Shaping a nanobody against a DUF6081 family protein

An aspartate sits on a strand of our target, a charged residue in a site rich in phenylalanines and leucines. The target is a DUF6081 family protein from Bacillales, and the binder is a nanobody of 120 residues. Every structure and binding outcome here comes from computation, and none has been measured.

The target sequence is: MNGSISFEISIRARTENTVPDDLYDGFVSLNLLDFSTGAALDFFAGNEKYASVYGILPFPGVEVPDSGQTKYFCIFTEEIDFKKREFNTYKIIYHRGKDEVVFLVNGKEVRKEANVPLKFNSFTVALGLMTEKDLSPEGSTSLHGQGIIGEWSPITITINE

The starting nanobody is: QVQLQESGGGLVQAGGSLRLSCAASGSTRGIIFQGWYRQAPGKQRELLASITFLDITGYADSVKDRFTISRDNAKNTVYLQINSLKPEDTAVYYCNSLPFKKDDGFADYWGQGTQVTVSS

This is the structural model for those sequences.
Amino acid sequence: MNGSISFEISIRARTENTVPDDLYDGFVSLNLLDFSTGAALDFFAGNEKYASVYGILPFPGVEVPDSGQTKYFCIFTEEIDFKKREFNTYKIIYHRGKDEVVFLVNGKEVRKEANVPLKFNSFTVALGLMTEKDLSPEGSTSLHGQGIIGEWSPITITINE
Amino acid sequence: QVQLQESGGGLVQAGGSLRLSCAASGSTRGIIFQGWYRQAPGKQRELLASITFLDITGYADSVKDRFTISRDNAKNTVYLQINSLKPEDTAVYYCNSLPFKKDDGFADYWGQGTQVTVSS
Repeated sequence: MNGSISFEISIRARTENTVPDDLYDGFVSLNLLDFSTGAALDFFAGNEKYASVYGILPFPGVEVPDSGQTKYFCIFTEEIDFKKREFNTYKIIYHRGKDEVVFLVNGKEVRKEANVPLKFNSFTVALGLMTEKDLSPEGSTSLHGQGIIGEWSPITITINE
Repeated sequence: QVQLQESGGGLVQAGGSLRLSCAASGSTRGIIFQGWYRQAPGKQRELLASITFLDITGYADSVKDRFTISRDNAKNTVYLQINSLKPEDTAVYYCNSLPFKKDDGFADYWGQGTQVTVSS
């Protein structure tokens, strides 16, 4: 059956004192996960760019393809049609039967992957944020005074047969 | 550069408990994934428990309901509570962290391990 499921959410990521060309200095995220298979689909939204992500996390009991590889995610960083410091609408479409994933930003297809080695038996939806940190046993703080404020709309999930 | 240091291992009688700690130091991007592994002599290293930056946890069937992973973000420390210990839990326990890299990859950091020995 060639059904599909889509996940759509609007995110506003507003960073302060971040390095402009470094997504990982501050981002907010939409994450779609299956812990039984390790499958993951994500959007990271940062200061001046966003990333679409698919991959397999090494959860307990998960076989990662090509045992011994250290690369678990395929990340594609982009800034096309990105509205800095404003809400952007992110959509992920998973086409069962085709093993195809489509990523859209503000209604525009920004990435399509066919024959991805992902298997979803279920979806856990998680929302998160991340900043760079200075780490010590006494605690952690922002590395250079950077900060991020994330805002998420309600998520819309659509199932098409 | 990030360093991971495990502690809390030792000799314990069967049925006992230990709390393992993994303290991180240095400077890094956010950590997407942290895990606890173990390796007994002559066996392959096994992933026991994991936690993501979203505080989502997972456990191997062999340790489910006996082991609990947790994290104290203020201390940048990950814990593994290991209860109802059996002689077959004897191993070196390692923590692992996968922080982001600037080039869209992940760094792969490991501690040097802490020995847990369970006597009957």

Residues are numbered sequentially along each chain, without an antibody numbering scheme. Each mutant is compared with the parent sequence, meaning the best design so far.

We begin in CDR3 with Phe106Thr, and predicted binding is essentially unchanged. The phenylalanine rests against target Phe73 and Ile75, while threonine finds no lasting partner. New contacts elsewhere, including a hydrogen bond from the binder's Gly30 backbone to target Glu132, may compensate. We keep the parent sequence.

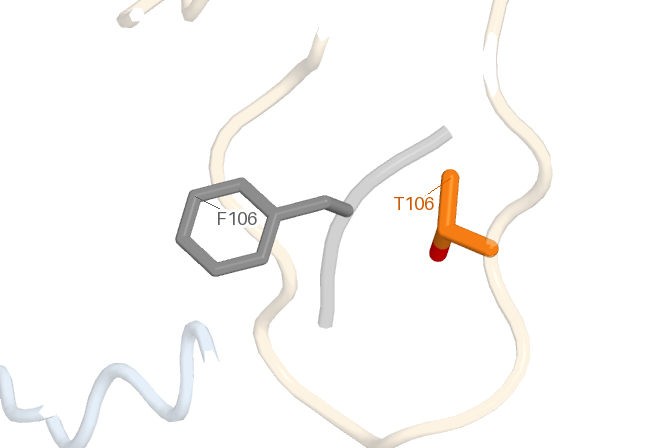
Phe106Thr, with the old binder laid onto the new pose, the old side chain gray and the new one orange; target residues, blue in close-ups, are too distant to appear. These views use one predicted model apiece and draw its polar contacts as dashes; the text counts only contacts that most of the models share.

With Arg29Thr/Ser50Leu, the modelled interface deteriorates. In CDR1, Arg29 forms a salt bridge with target Asp22 and leans on Tyr24, whereas threonine meets Glu132. In CDR2, Leu50 gains packing against target Phe35 and Phe59. The backbone hydrogen bond between binder Gly26 and target Leu135 also disappears. The polar losses may outweigh the packing, but neither mutation can be blamed alone, and both are dropped.

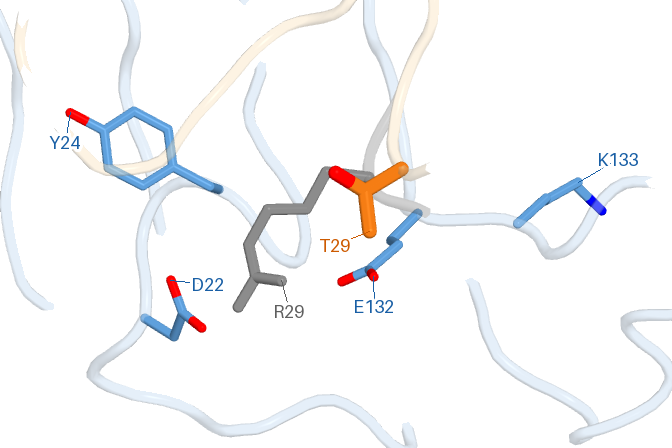
Arg29Thr beside target Asp22, Tyr24, Glu132 and Lys133.

Phe53Tyr/Phe106Leu/Asp108Glu is predicted to improve binding. In CDR2, Tyr53 keeps the ring's contact with target Met130 and adds hydrogen bonds to Ser29 and Asn31. In CDR3, Leu106 holds target Phe73 but releases Ile75, and Glu108 only grazes Lys71 and Tyr72. The new hydroxyl is a plausible contributor, though its effect is not isolated. All three mutations enter the parent sequence.

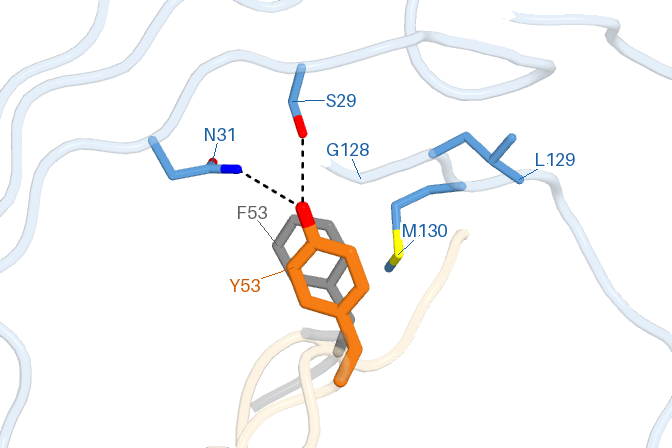
Phe53Tyr with target Ser29, Asn31 and Met130.

Arg29His makes the modelled interface deteriorate and is set aside. Histidine still lies against target Tyr24, but the salt bridge to Asp22 goes, as does the backbone bond from binder Gly26. A shorter, mostly neutral side chain probably suits this acidic patch less well.

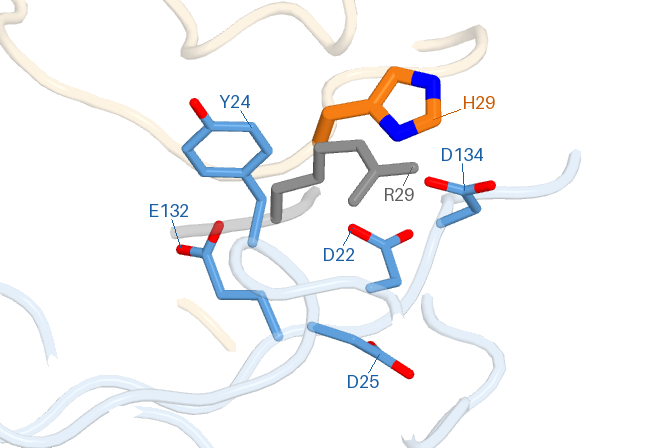
Arg29His among target Asp22, Tyr24, Asp25, Glu132 and Asp134.

Phe100Asp, in CDR3, is predicted to impair binding severely. Phenylalanine nestles among target Tyr24, Phe27 and Phe44. Aspartate hydrogen-bonds to Tyr24 and touches Ile75, but leaves the other rings, and the binder shifts. A carboxylate is costly to strip of water and presumably gets little back from this aromatic cluster. Phe100 stays.

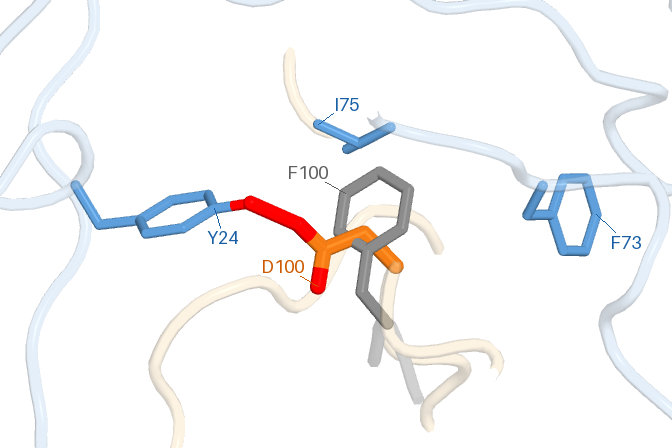
Phe100Asp near target Tyr24, Phe73 and Ile75, with the old binder laid onto the new pose.

With Gly26Met, in CDR1, the modelled interface deteriorates sharply. Glycine makes a backbone-to-backbone hydrogen bond with target Leu135, which methionine merely brushes. Glycine may permit a loop shape that a residue with a side chain finds difficult, and it is retained.

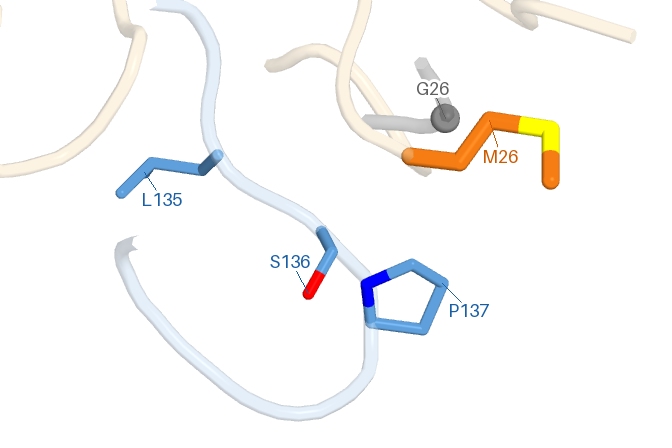
Gly26Met beside target Leu135, Ser136 and Pro137, with the old binder laid onto the new pose.

Next is Phe33Leu, also in CDR1, and the modelled interface improves. Both side chains sit against target Pro58 and Phe59, so the visible gains lie nearby: the binder's framework Leu47 now reaches Pro58, and its Ser50 hydrogen-bonds to that proline's backbone. The smaller leucine may let this target loop settle closer. We carry it forward.

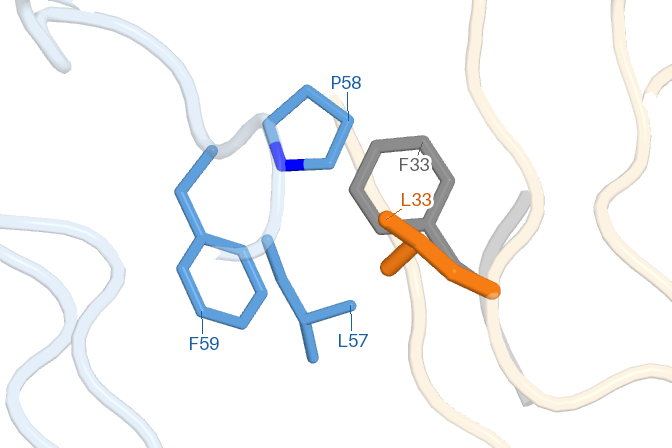
Phe33Leu against target Leu57, Pro58 and Phe59.

Arg29Lys/Asp104Asn leaves predicted binding about where it was. Lysine preserves the salt bridge to target Asp22, consistent with positive charge being useful here. In CDR3, Asn104 trades a hydrogen bond to target Tyr24 for one to the Ile75 backbone and touches Cys74. The exchanges seem to balance, and the parent sequence stands.

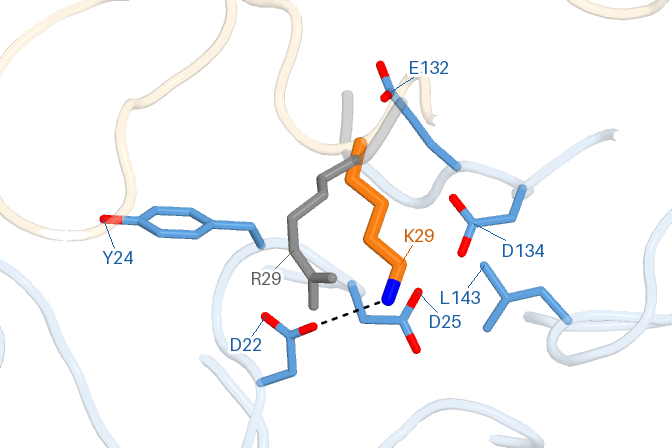
Arg29Lys among target Asp22, Tyr24, Asp25, Glu132 and Asp134.

Under Tyr53Trp, the modelled interface holds level. Tryptophan gives up the hydrogen bonds to target Ser29 and Asn31, and instead lies against Asn31 and Leu33 while keeping Met130. Its broader surface may repay the lost polar contacts. We continue with tyrosine.

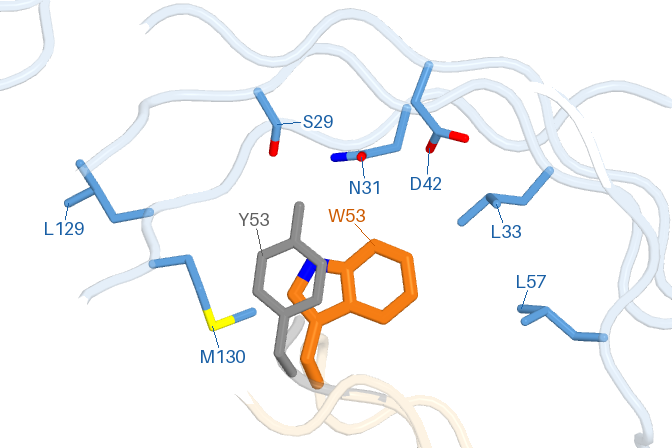
Tyr53Trp with target Ser29, Asn31, Leu33, Asp42 and Met130.

Ser50Trp/Leu54Ser, both in CDR2, is predicted to impair binding greatly. Trp50 replaces serine's hydrogen bond to the target Pro58 backbone with packing on Phe59 and Pro60. Ser54 hydrogen-bonds to target Asn31, where leucine had packed. The binder moves, and its Tyr53 loses the bonds to target Ser29 and Asn31. Crowding at position 50, lost hydrophobic surface at 54, or both could be responsible. Neither is kept.

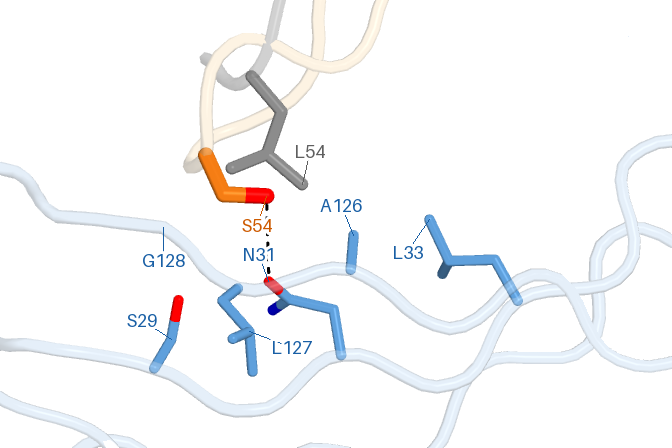
Leu54Ser near target Ser29, Asn31, Leu33 and Ala126.

The modelled interface improves with Ile56Leu, in CDR2. Leucine keeps isoleucine's contact with target Phe35 and also reaches Thr124. Elsewhere, binder Thr52 meets Phe35, and binder Glu108 forms a salt bridge with target Lys71. Moving the side chain's branch outward apparently gives a better fit, and Leu56 joins the parent sequence.

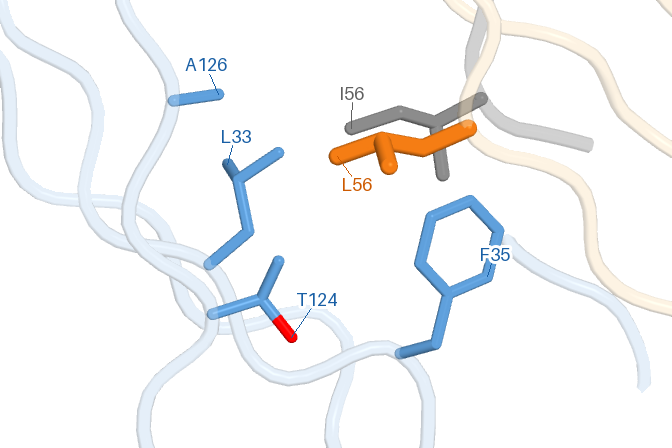
Ile56Leu with target Leu33, Phe35, Thr124 and Ala126.

Asp104Gly makes little difference to predicted binding. Aspartate hydrogen-bonds to target Tyr24 and rests on Ile75, while glycine scarcely reaches either. Those contacts seem to contribute little overall. The parent sequence is unchanged.

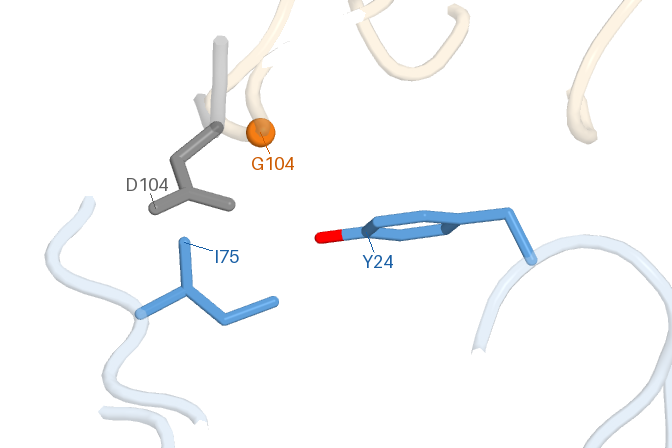
Asp104Gly beside target Tyr24 and Ile75.

With Leu33Phe/Leu98Lys/Phe100Lys, the modelled interface deteriorates badly. Phe33 keeps target Pro58 but loses Phe59, and Lys98, in CDR3, leaves Pro58. Lys100 retains target Tyr24 and Ile75 but abandons Phe27, Phe44 and Met130, and the pose shifts. This echoes Phe100Asp and suggests that the cluster disfavors either charge, although the accompanying mutations may share the blame. All are discarded.

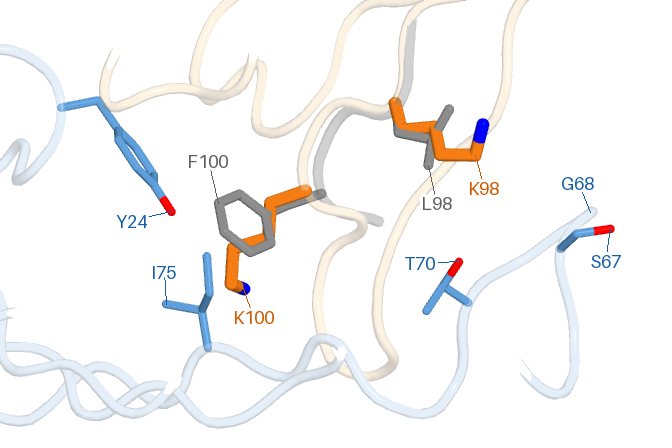
Phe100Lys and Leu98Lys near target Tyr24, Thr70 and Ile75, with the old binder laid onto the new pose.

Gly30Met, in CDR1, is predicted to impair binding. Glycine hardly meets the target, whereas methionine reaches its Phe27 and Met130. However, binder Thr28 loses its packing on target Lys133, and the salt bridge from binder Glu108 breaks. The local contacts do not explain the result; perhaps the added bulk strains the loop. Glycine remains.

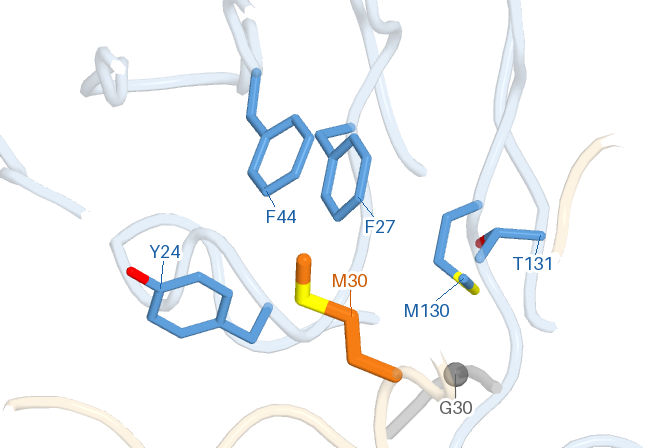
Gly30Met among target Tyr24, Phe27, Phe44, Met130 and Thr131.

For Leu33Ile/Leu106Asp, the prediction is impaired binding. Ile33 keeps target Pro58 and Phe59 and adds Leu57, but Asp106 loses Phe73, and the binder's Thr28 and Arg29 lose bonds to target Lys133 and Glu132, respectively. Since threonine was tolerated at 106 without steady contacts, lost packing there is an incomplete explanation. The new charge or isoleucine's shape may matter, and we take neither forward.

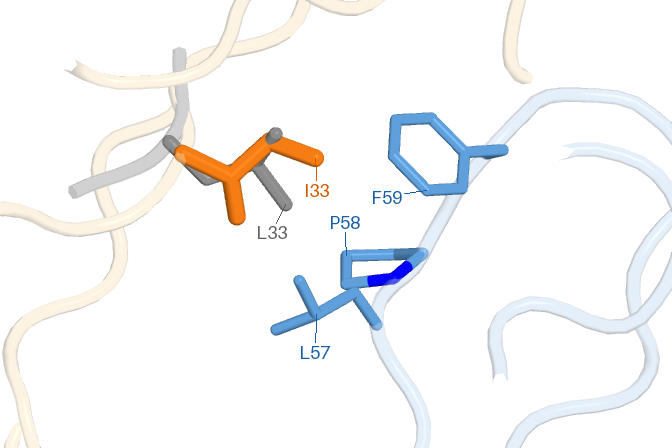
Leu33Ile against target Leu57, Pro58 and Phe59.

Ile32Tyr/Gly58Ala is predicted to improve binding. In CDR1, Ile32 contacts target Phe73; tyrosine keeps that, extends to Phe44 and Leu57, and hydrogen-bonds to Asp42, the aspartate we opened with. A ring tipped with a hydroxyl seems well matched to a charge in hydrophobic surroundings. In CDR2, Ala58 settles on target Phe35, which glycine only skimmed, so credit cannot be assigned separately. Both enter the parent sequence.

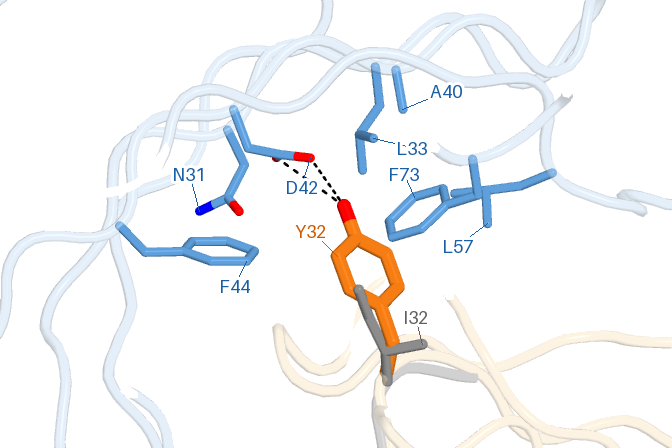
Ile32Tyr with target Asp42, Phe44, Leu57 and Phe73.

With Leu56Tyr/Gly105Pro, the modelled interface deteriorates. Tyr56 spreads from target Phe35 onto Thr124 and Ala126, but binder Ala58 loses Phe35. In CDR3, Pro105 lacks even glycine's faint contacts, and neighboring Asp104 comes off target Ile75. Either the larger ring or the stiffer loop could be the cause, and both are dropped.

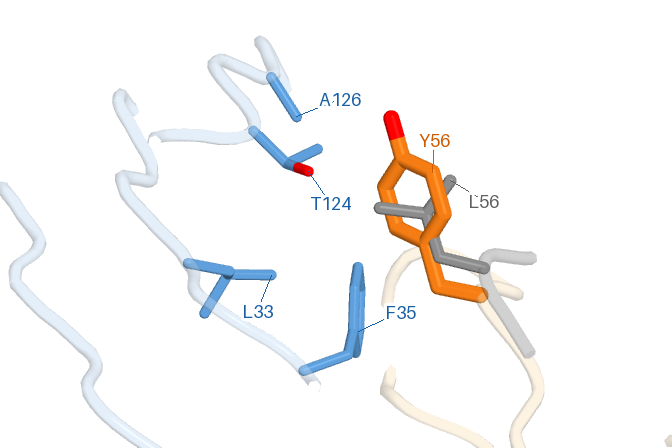
Leu56Tyr with target Leu33, Phe35, Thr124 and Ala126.

Ile31Val/Leu33Met/Asp104Thr leaves predicted binding much the same. Position 31, in CDR1, stays at the fringe of the interface, and Met33 covers target Leu57, Pro58 and Phe59 just as leucine does. Thr104 adds a hydrogen bond to the target Ile75 backbone with no evident net benefit, again suggesting a permissive position. The parent sequence stands.

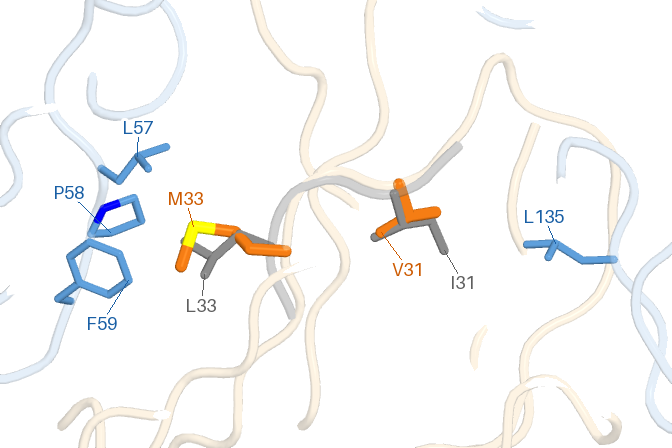
Leu33Met and Ile31Val with target Leu57, Pro58, Phe59 and Leu135.

The best design overall therefore carries Ile32Tyr/Phe33Leu/Phe53Tyr/Ile56Leu/Gly58Ala/Phe106Leu/Asp108Glu. Its predicted binding is far better than that of the starting nanobody, and its interface is modelled with confidence.

Its sequence is: QVQLQESGGGLVQAGGSLRLSCAASGSTRGIYLQGWYRQAPGKQRELLASITYLDLTAYADSVKDRFTISRDNAKNTVYLQINSLKPEDTAVYYCNSLPFKKDDGLAEYWGQGTQVTVSS

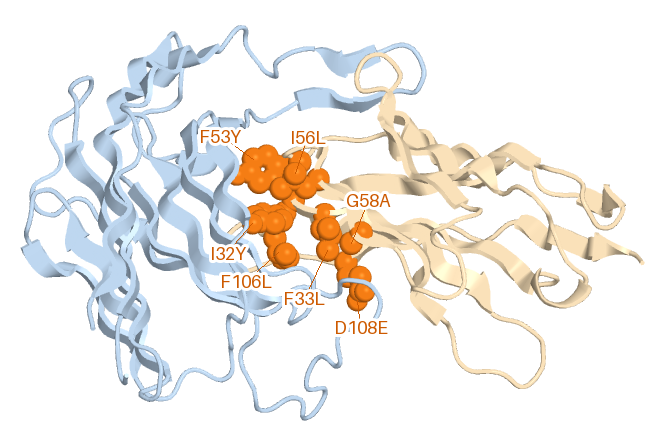
The whole final complex, with the target pale blue, the binder pale orange and the side chains that differ from the start as orange spheres.

So what does this target want from a binder? The predictions favor a hydrophobic center with well-placed hydroxyls. That means phenylalanine at binder position 100 among target Tyr24, Phe27 and Phe44, and tyrosine at 32 reaching target Asp42, though the latter was tested only alongside Ala58. Position 53 suits tyrosine or tryptophan beside target Asn31 and Met130.

Around that center, they favor moderate aliphatic side chains: leucine or perhaps methionine at 33 against target Pro58 and Phe59, and leucine at 56 with alanine at 58 against target Phe35. They also favor glycine at binder positions 26 and 30, probably a small serine at 50, and a positive residue at 29, although its salt bridge is absent from the final model. Binder position 104 is forgiving.

The predictions argue against charge at binder position 100 and bulk at 26 or 30. Less certainly, because these mutations came in combination, they disfavor large residues at 50, serine at 54, tyrosine at 56, lysine at 98, proline at 105 and aspartate at 106. A side chain that adds contacts of its own can still weaken the modelled interface when contacts elsewhere give way.